# Tuning a nanobody against a bacterial DUF5333 protein

The target is a bacterial DUF5333 domain-containing protein: MKTLFASALTAAILAQPVLALEPLAQEKYINDRLIAARIADRVRRTCPSIDGRILYAYGEARKLKSYARKKGYSANEIDAFLDSKPDKKRIYAIAEDYLSRNGATQDDPESYCRIGRAEIEKNTIIGSLLVAK

The starting nanobody, numbered sequentially along its chain, is: QVQLQESGGGLVQAGGSLRLSCAASERISSFEEMGWYRQAPGKEREFVATINRRGTPDYADSVKGRFTISRDNAKNTVYLQMNSLKPEDTAVYYCAAGRVRGDEFYIYWGQGTQVTVSS

A model of the two together, with the target as the first chain:
Amino acid sequence: MKTLFASALTAAILAQPVLALEPLAQEKYINDRLIAARIADRVRRTCPSIDGRILYAYGEARKLKSYARKKGYSANEIDAFLDSKPDKKRIYAIAEDYLSRNGATQDDPESYCRIGRAEIEKNTIIGSLLVAK
Amino acid sequence: QVQLQESGGGLVQAGGSLRLSCAASERISSFEEMGWYRQAPGKEREFVATINRRGTPDYADSVKGRFTISRDNAKNTVYLQMNSLKPEDTAVYYCAAGRVRGDEFYIYWGQGTQVTVSS
């Protein structure tokens, strides 16, 4: 009678994936809104006929922090991410790429006005942070 | 520090009117935007109306056509004229003022004034 190896296959205990939260830098809902806020800030600073909804934007930022807390990020993680220079640099680069791809031209404020008006008209996240005169 | 003082709240019958005032300790021209939020019991503070440095107003859908925001730089005051009041408008109304320096938002709040609309 053959005693065959009962060597356990290495159960890699592939640790049952504990559903770890993705890094904040990869959380789409949060990053999309931070990128949109940066794009809106660039438009309001450059286009003389478009203003930012400053008090509305504050309320939306608070809601975004609340969303992150409910998803399981700690207050310290959230604050560190928002203050992170590497993450700001990445978000700003994405925002500048968006502006460039949509026709923003250095030293042409009207190119930013066209972008801002389009975002407002389409009621995008970017446009919701802006008001045209 | 910046101080905002609300006045003009009170009890009013449905369909009535109130005018809120917000006096600032700094020149209101120094803020990029001023406005009003409100908070009903058990609810989060919600946007009501804003007016920016250029005089452009903005309103929540729930108050559009009934409320009018205005500013008077000489009196250093922002006003909220509230007409056709409904019981749903019952809340503490907070004055707010905002400015941006660099990447930072600076938001200042008043202590609030109670508005109660009875049916």

All structures here are computed, and the effect of each mutation is a prediction rather than a measurement.

## CDR2 and the target's Asp51

The first candidate is R54N. The binder's Arg54 forms a salt bridge with target Asp51, hydrogen-bonds to the backbone of target Pro48 and lies against the like-charged target Lys133. The mutation is predicted to leave the binder no more or less sticky. Asn54 only grazes Asp51 and Lys133, so lost attraction may be offset by lost repulsion. The starting design remains the reference, the best design so far, on which each candidate is built.

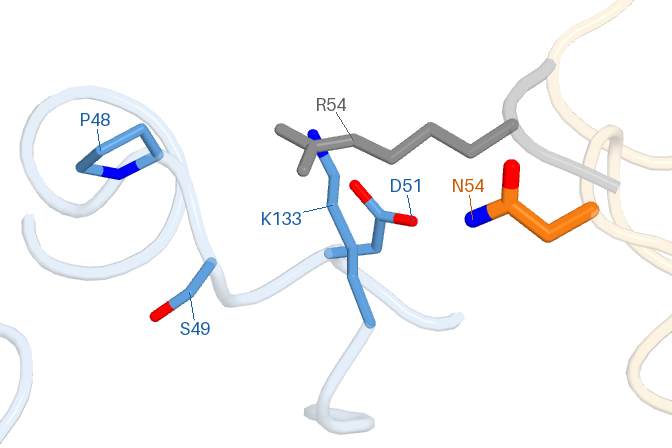
R54N, with the old side chain gray, the new one orange and target Pro48, Ser49, Asp51 and Lys133 blue. The close-ups each come from a single predicted structure, whose polar contacts are dashed; the description keeps to bonds found in a majority of the models.

R54H replaces the same arginine with histidine. Predicted affinity is about the same. His54 rests against target Lys133 without either polar bond, which suggests that those bonds are dispensable.

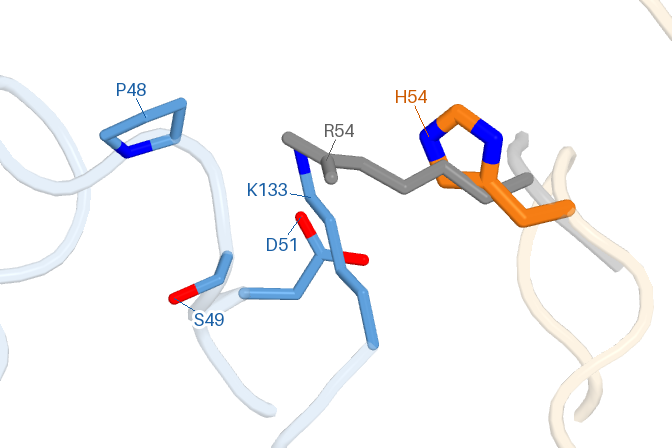
R54H beside target Pro48, Ser49, Asp51 and Lys133.

## Around the target's Ile54 and Leu55

Next comes E33Y+G35N+G98N. The binder's Glu33 lies along target Arg53, Ile54 and Leu55, hydrogen-bonding to the backbone of the latter two, while both glycines just brush Leu55. Modelled binding falls sharply, and no reliable docking arrangement emerges. Lost backbone bonds or crowding could be responsible, but the three effects cannot be separated.

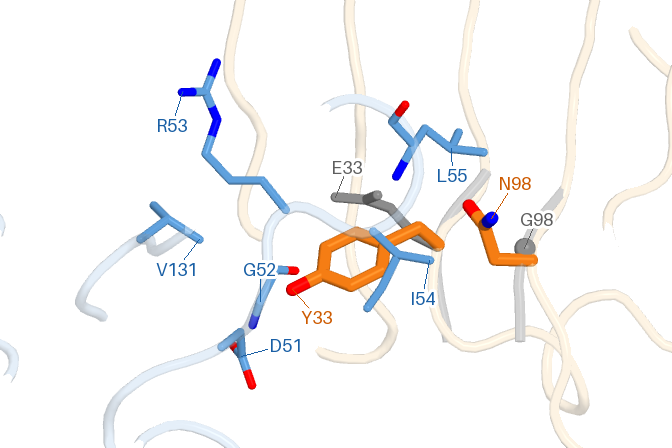
E33Y and G98N overlaid on the reference's pose, with target Asp51 through Leu55 and Val131.

E32D shortens a binder side chain that forms a salt bridge with target Arg44. Its computed binding is roughly equivalent to the reference's. Asp32 gives up the bridge and touches target Ile54, apparently an even trade.

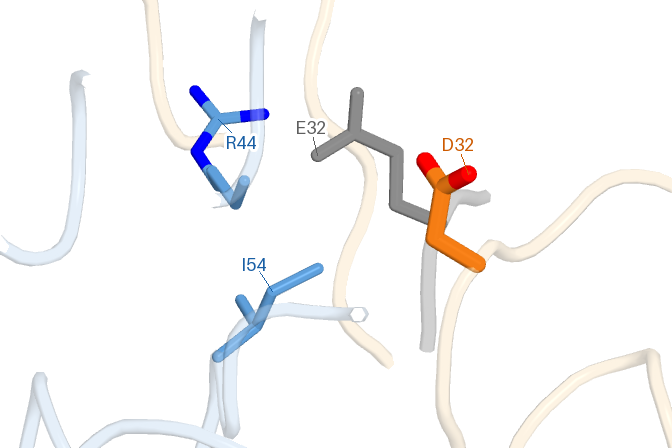
E32D with target Arg44 and Ile54.

N52E changes a binder asparagine that hydrogen-bonds to target Asp51. It renders the binder less sticky in the prediction. Glu52 puts a negative charge beside that aspartate, so repulsion is the likely cause. Contacts shift elsewhere too, with binder Glu33 no longer nestling against target Ile54.

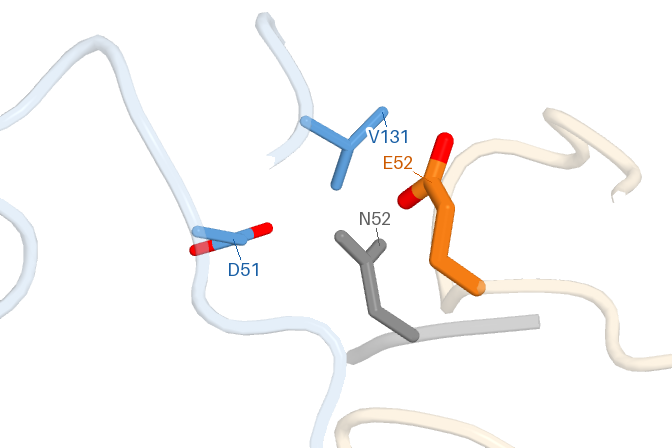
N52E near target Asp51 and Val131.

E33M+R54S+D103F replaces the binder's backbone-binding Glu33 and Arg54, along with Asp103, which sits near the like-charged target Asp41. Expected affinity is far lower, and the binder cannot be placed with confidence. Methionine cannot reproduce Glu33's hydrogen bonds, making it a suspect, though the other mutations may contribute.

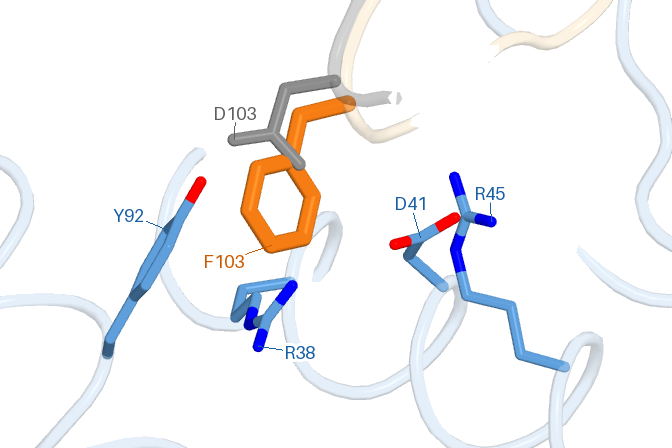
D103F overlaid on the reference's pose, with target Arg38, Asp41, Arg45 and Tyr92.

E33R+N52D+R54G reverses the charge of binder Glu33 and replaces both residues that bond to target Asp51. Predicted binding drops steeply, again without a dependable pose. An arginine near target Arg53 and an aspartate near Asp51 could both be repelled, but neither is tested alone.

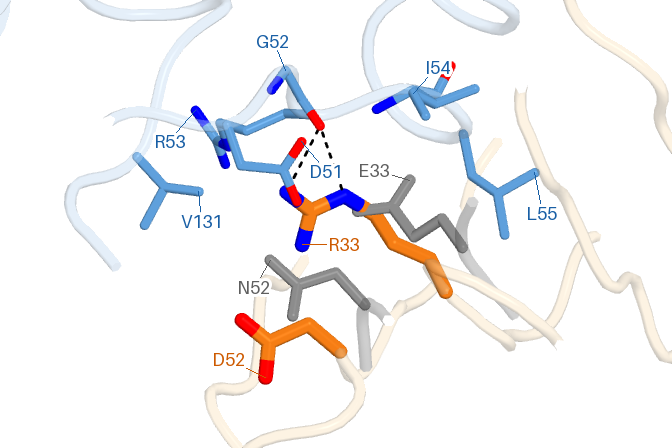
E33R and N52D with target Asp51 through Leu55 and Val131.

G98F adds an aromatic ring in CDR3, where the binder's glycine hardly reaches target Leu55. Its modelled binding is worse than the reference's. Phe98 does press against target Ile54 and Leu55, so the contacts alone don't explain the loss. The rigid ring may fit the space poorly.

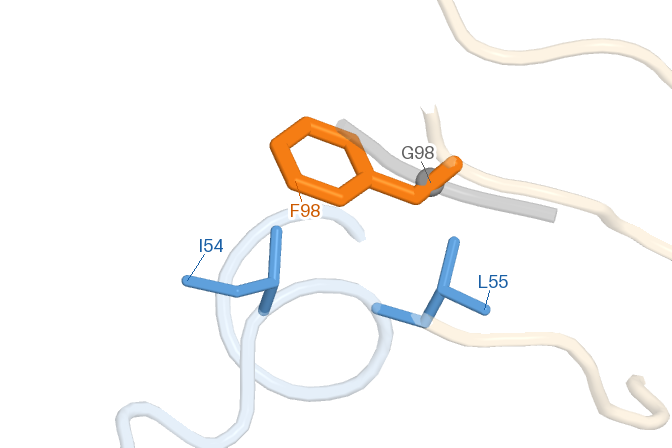
G98F beside target Ile54 and Leu55.

M34I alters a CDR1 methionine with only glancing contact to target Leu55. The binder is predicted to become stickier, and this candidate is the new reference. Ile34 touches Leu55 just as lightly, so any benefit is probably indirect, perhaps from a branched side chain steadying the neighboring Glu33.

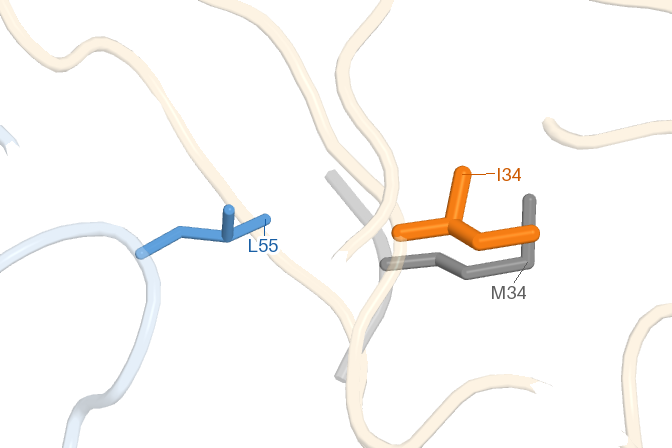
M34I with target Leu55.

## CDR3 and the target's Arg44

I34M+V100I+F105Y restores the methionine near target Leu55 and changes two CDR3 residues. In the reference, Val100 skims target Arg44 and Ile54, and Phe105 leans on Ile54. Computed affinity is about the same, so Ile34 stays. Both new CDR3 side chains contact Ile54, and the Tyr105 hydroxyl hydrogen-bonds to target Asp41 and Arg44. These gains may offset the cost of reverting position 34.

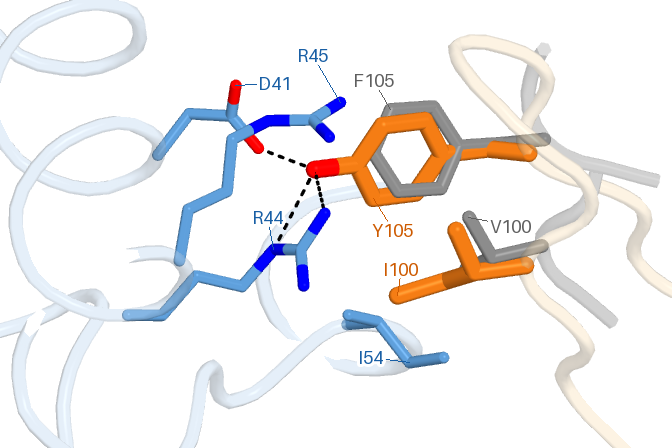
F105Y and V100I among target Asp41, Arg44, Arg45 and Ile54.

V100Q puts a longer, polar side chain in place of that lightly engaged valine. Predicted binding rises, and the reference now carries M34I+V100Q. Gln100 hydrogen-bonds to target Arg44, which plausibly outweighs the contacts lost between binder Glu32 and target Ile54, and from binder Gly102 and Asp103 to target Arg45.

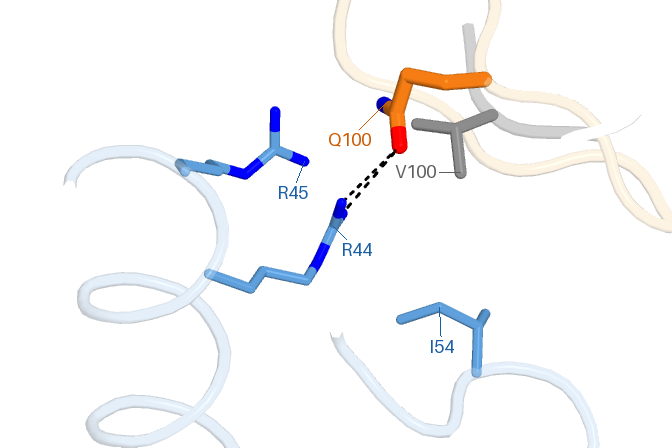
V100Q with target Arg44, Arg45 and Ile54.

## CDR2, the target's Arg53 and its C-terminus

G55D adds a charge at a binder position with no lasting target contact. Its computed binding is comparable to the reference's. Asp55 finds no steady partner either, which probably explains the indifference.

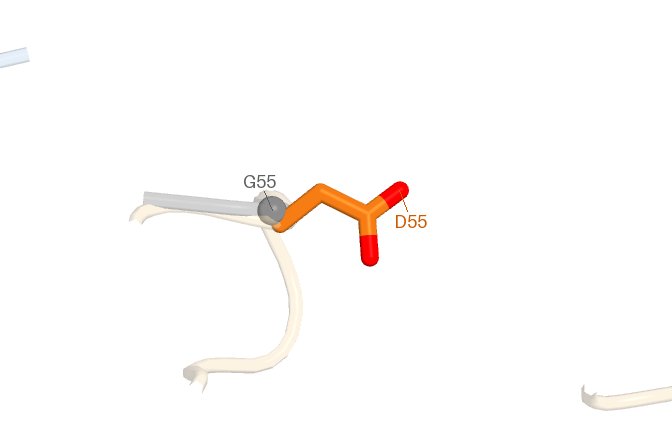
G55D, with no target residue close enough to draw.

N52R returns to the binder asparagine that hydrogen-bonds to target Asp51. The modelled binder is about as sticky as before. Arg52 lies against target Asp51 and Val131 without forming a salt bridge, while binder Arg54 loses its bond to the target Pro48 backbone. Unlike glutamate, arginine avoids repelling Asp51, but it seems only to exchange contacts.

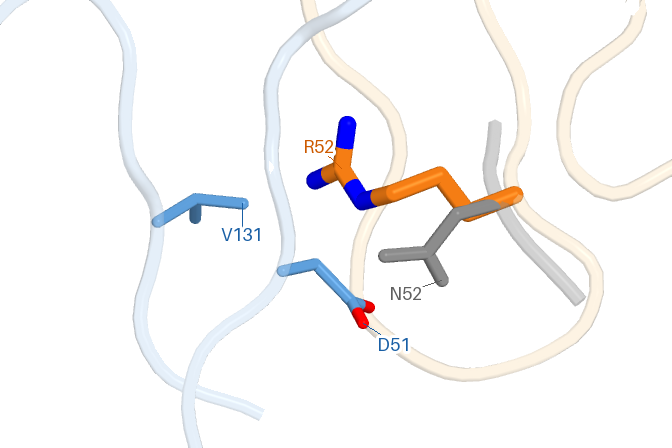
N52R near target Asp51 and Val131.

D58Y replaces a binder aspartate that forms a salt bridge with target Arg53. Predicted affinity is much lower. Tyr58 still touches Arg53 but cannot pair with its charge, which suggests that the salt bridge is what matters. Binder Arg54 also loses contacts with target Pro48 and Asp51.

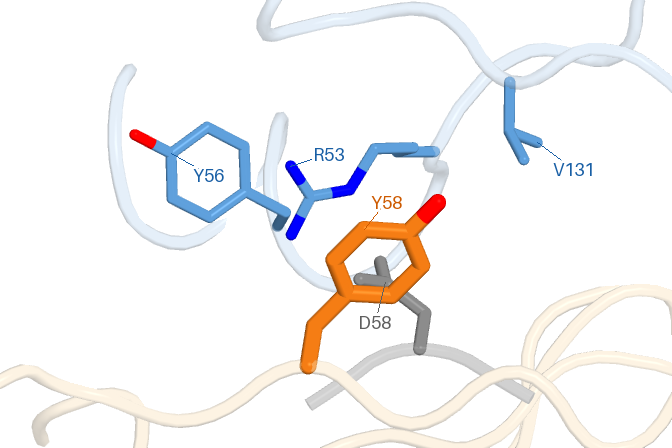
D58Y with target Arg53, Tyr56 and Val131.

T56I+P57L+G98L spans CDR2 and CDR3. The binder's Thr56 grazes target Val131, Pro57 has no steady partner, and Gly98 brushes target Leu55. With these mutations in place, computed binding rises, and all three join the reference.

Ile56 now sits against target Val131 and Lys133, Leu98 meets target Ile54 and Leu55, and Leu57 stays unengaged. Elsewhere, binder Asp103 regains a salt bridge with target Arg45, and binder Phe105 contacts target Arg44 as Gln100 loses its hydrogen bond there. Added hydrophobic contact is a likely reason for the gain, and leucine may fit position 98 better than phenylalanine, but no single mutation can take the credit.

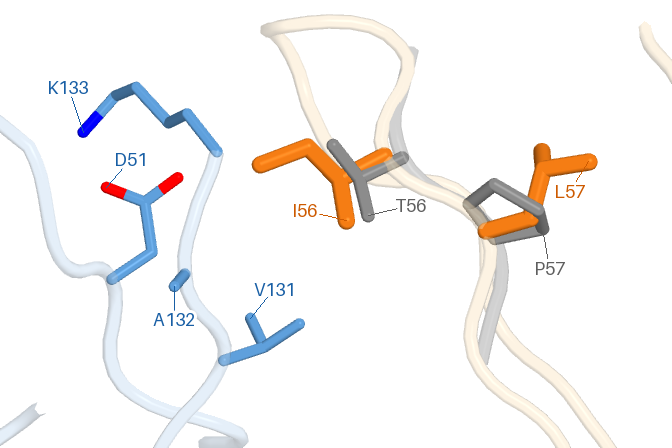
T56I and P57L with target Asp51, Val131, Ala132 and Lys133.

I34M+R54N+F105H alters all three binder loops. Ile34 skims target Leu55, Arg54 bonds to target Pro48 and Asp51, and Phe105 rests on target Arg44 and Ile54. Predicted binding is worse, so the reference stands. Asn54 offers a hydrogen bond to Asp51 in place of the salt bridge and backbone bond, while His105 hydrogen-bonds to Arg44 and still touches Ile54. Met34's contact remains faint. Undoing the helpful M34I may explain some of the decline, though its share is not isolated.

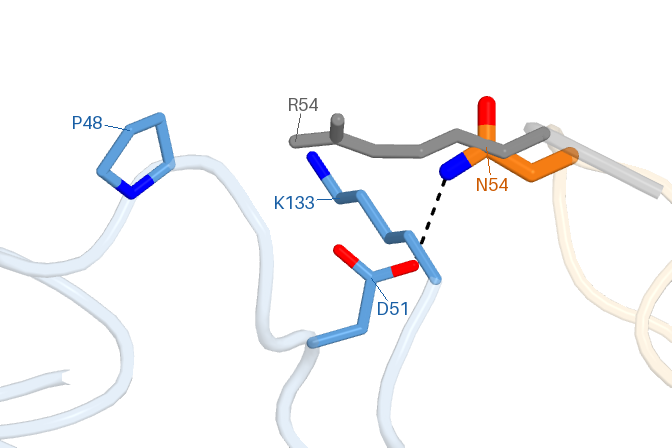
R54N with target Pro48, Asp51 and Lys133.

## The whole interface

The best design carries M34I+T56I+P57L+G98L+V100Q. It has a confidently modelled interface and is predicted to bind far better than the starting nanobody.

Its sequence is: QVQLQESGGGLVQAGGSLRLSCAASERISSFEEIGWYRQAPGKEREFVATINRRGILDYADSVKGRFTISRDNAKNTVYLQMNSLKPEDTAVYYCAALRQRGDEFYIYWGQGTQVTVSS

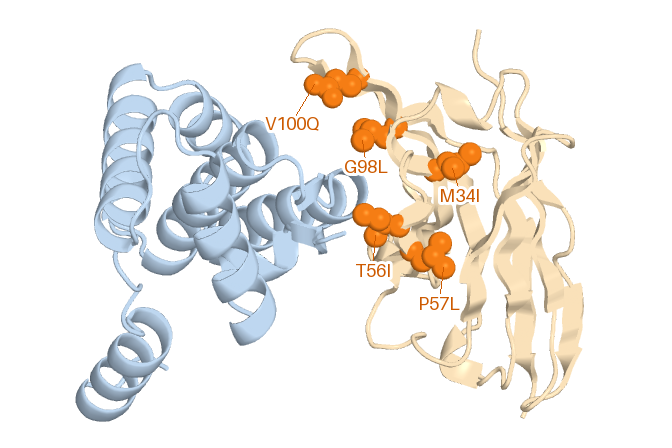
The final complex, with the target pale blue, the binder pale orange and side chains that differ from the start as orange spheres.

The predictions favor a hydrophobic cover over target Ile54, Leu55 and Tyr58, supplied by binder residues including Tyr37, Ala96, Leu98, Phe105, Ile107 and Trp109. Two binder acids appear to anchor it: Glu33 holds the target backbone at Ile54 and Leu55, and Asp58 pairs with target Arg53. Every candidate that replaces either fares far worse, although Glu33 is never changed alone.

Around this core, the predictions favor isoleucine at binder position 34, glutamine at 100 (though its hydrogen bond does not persist) and the aliphatic set of Ile56, Leu57 and Leu98. Binder positions 32, 54 and 55 tolerate the single mutations tried. The changes to avoid are an acid at binder position 52 facing target Asp51, a bulky ring at 98, and the loss of either anchoring acid.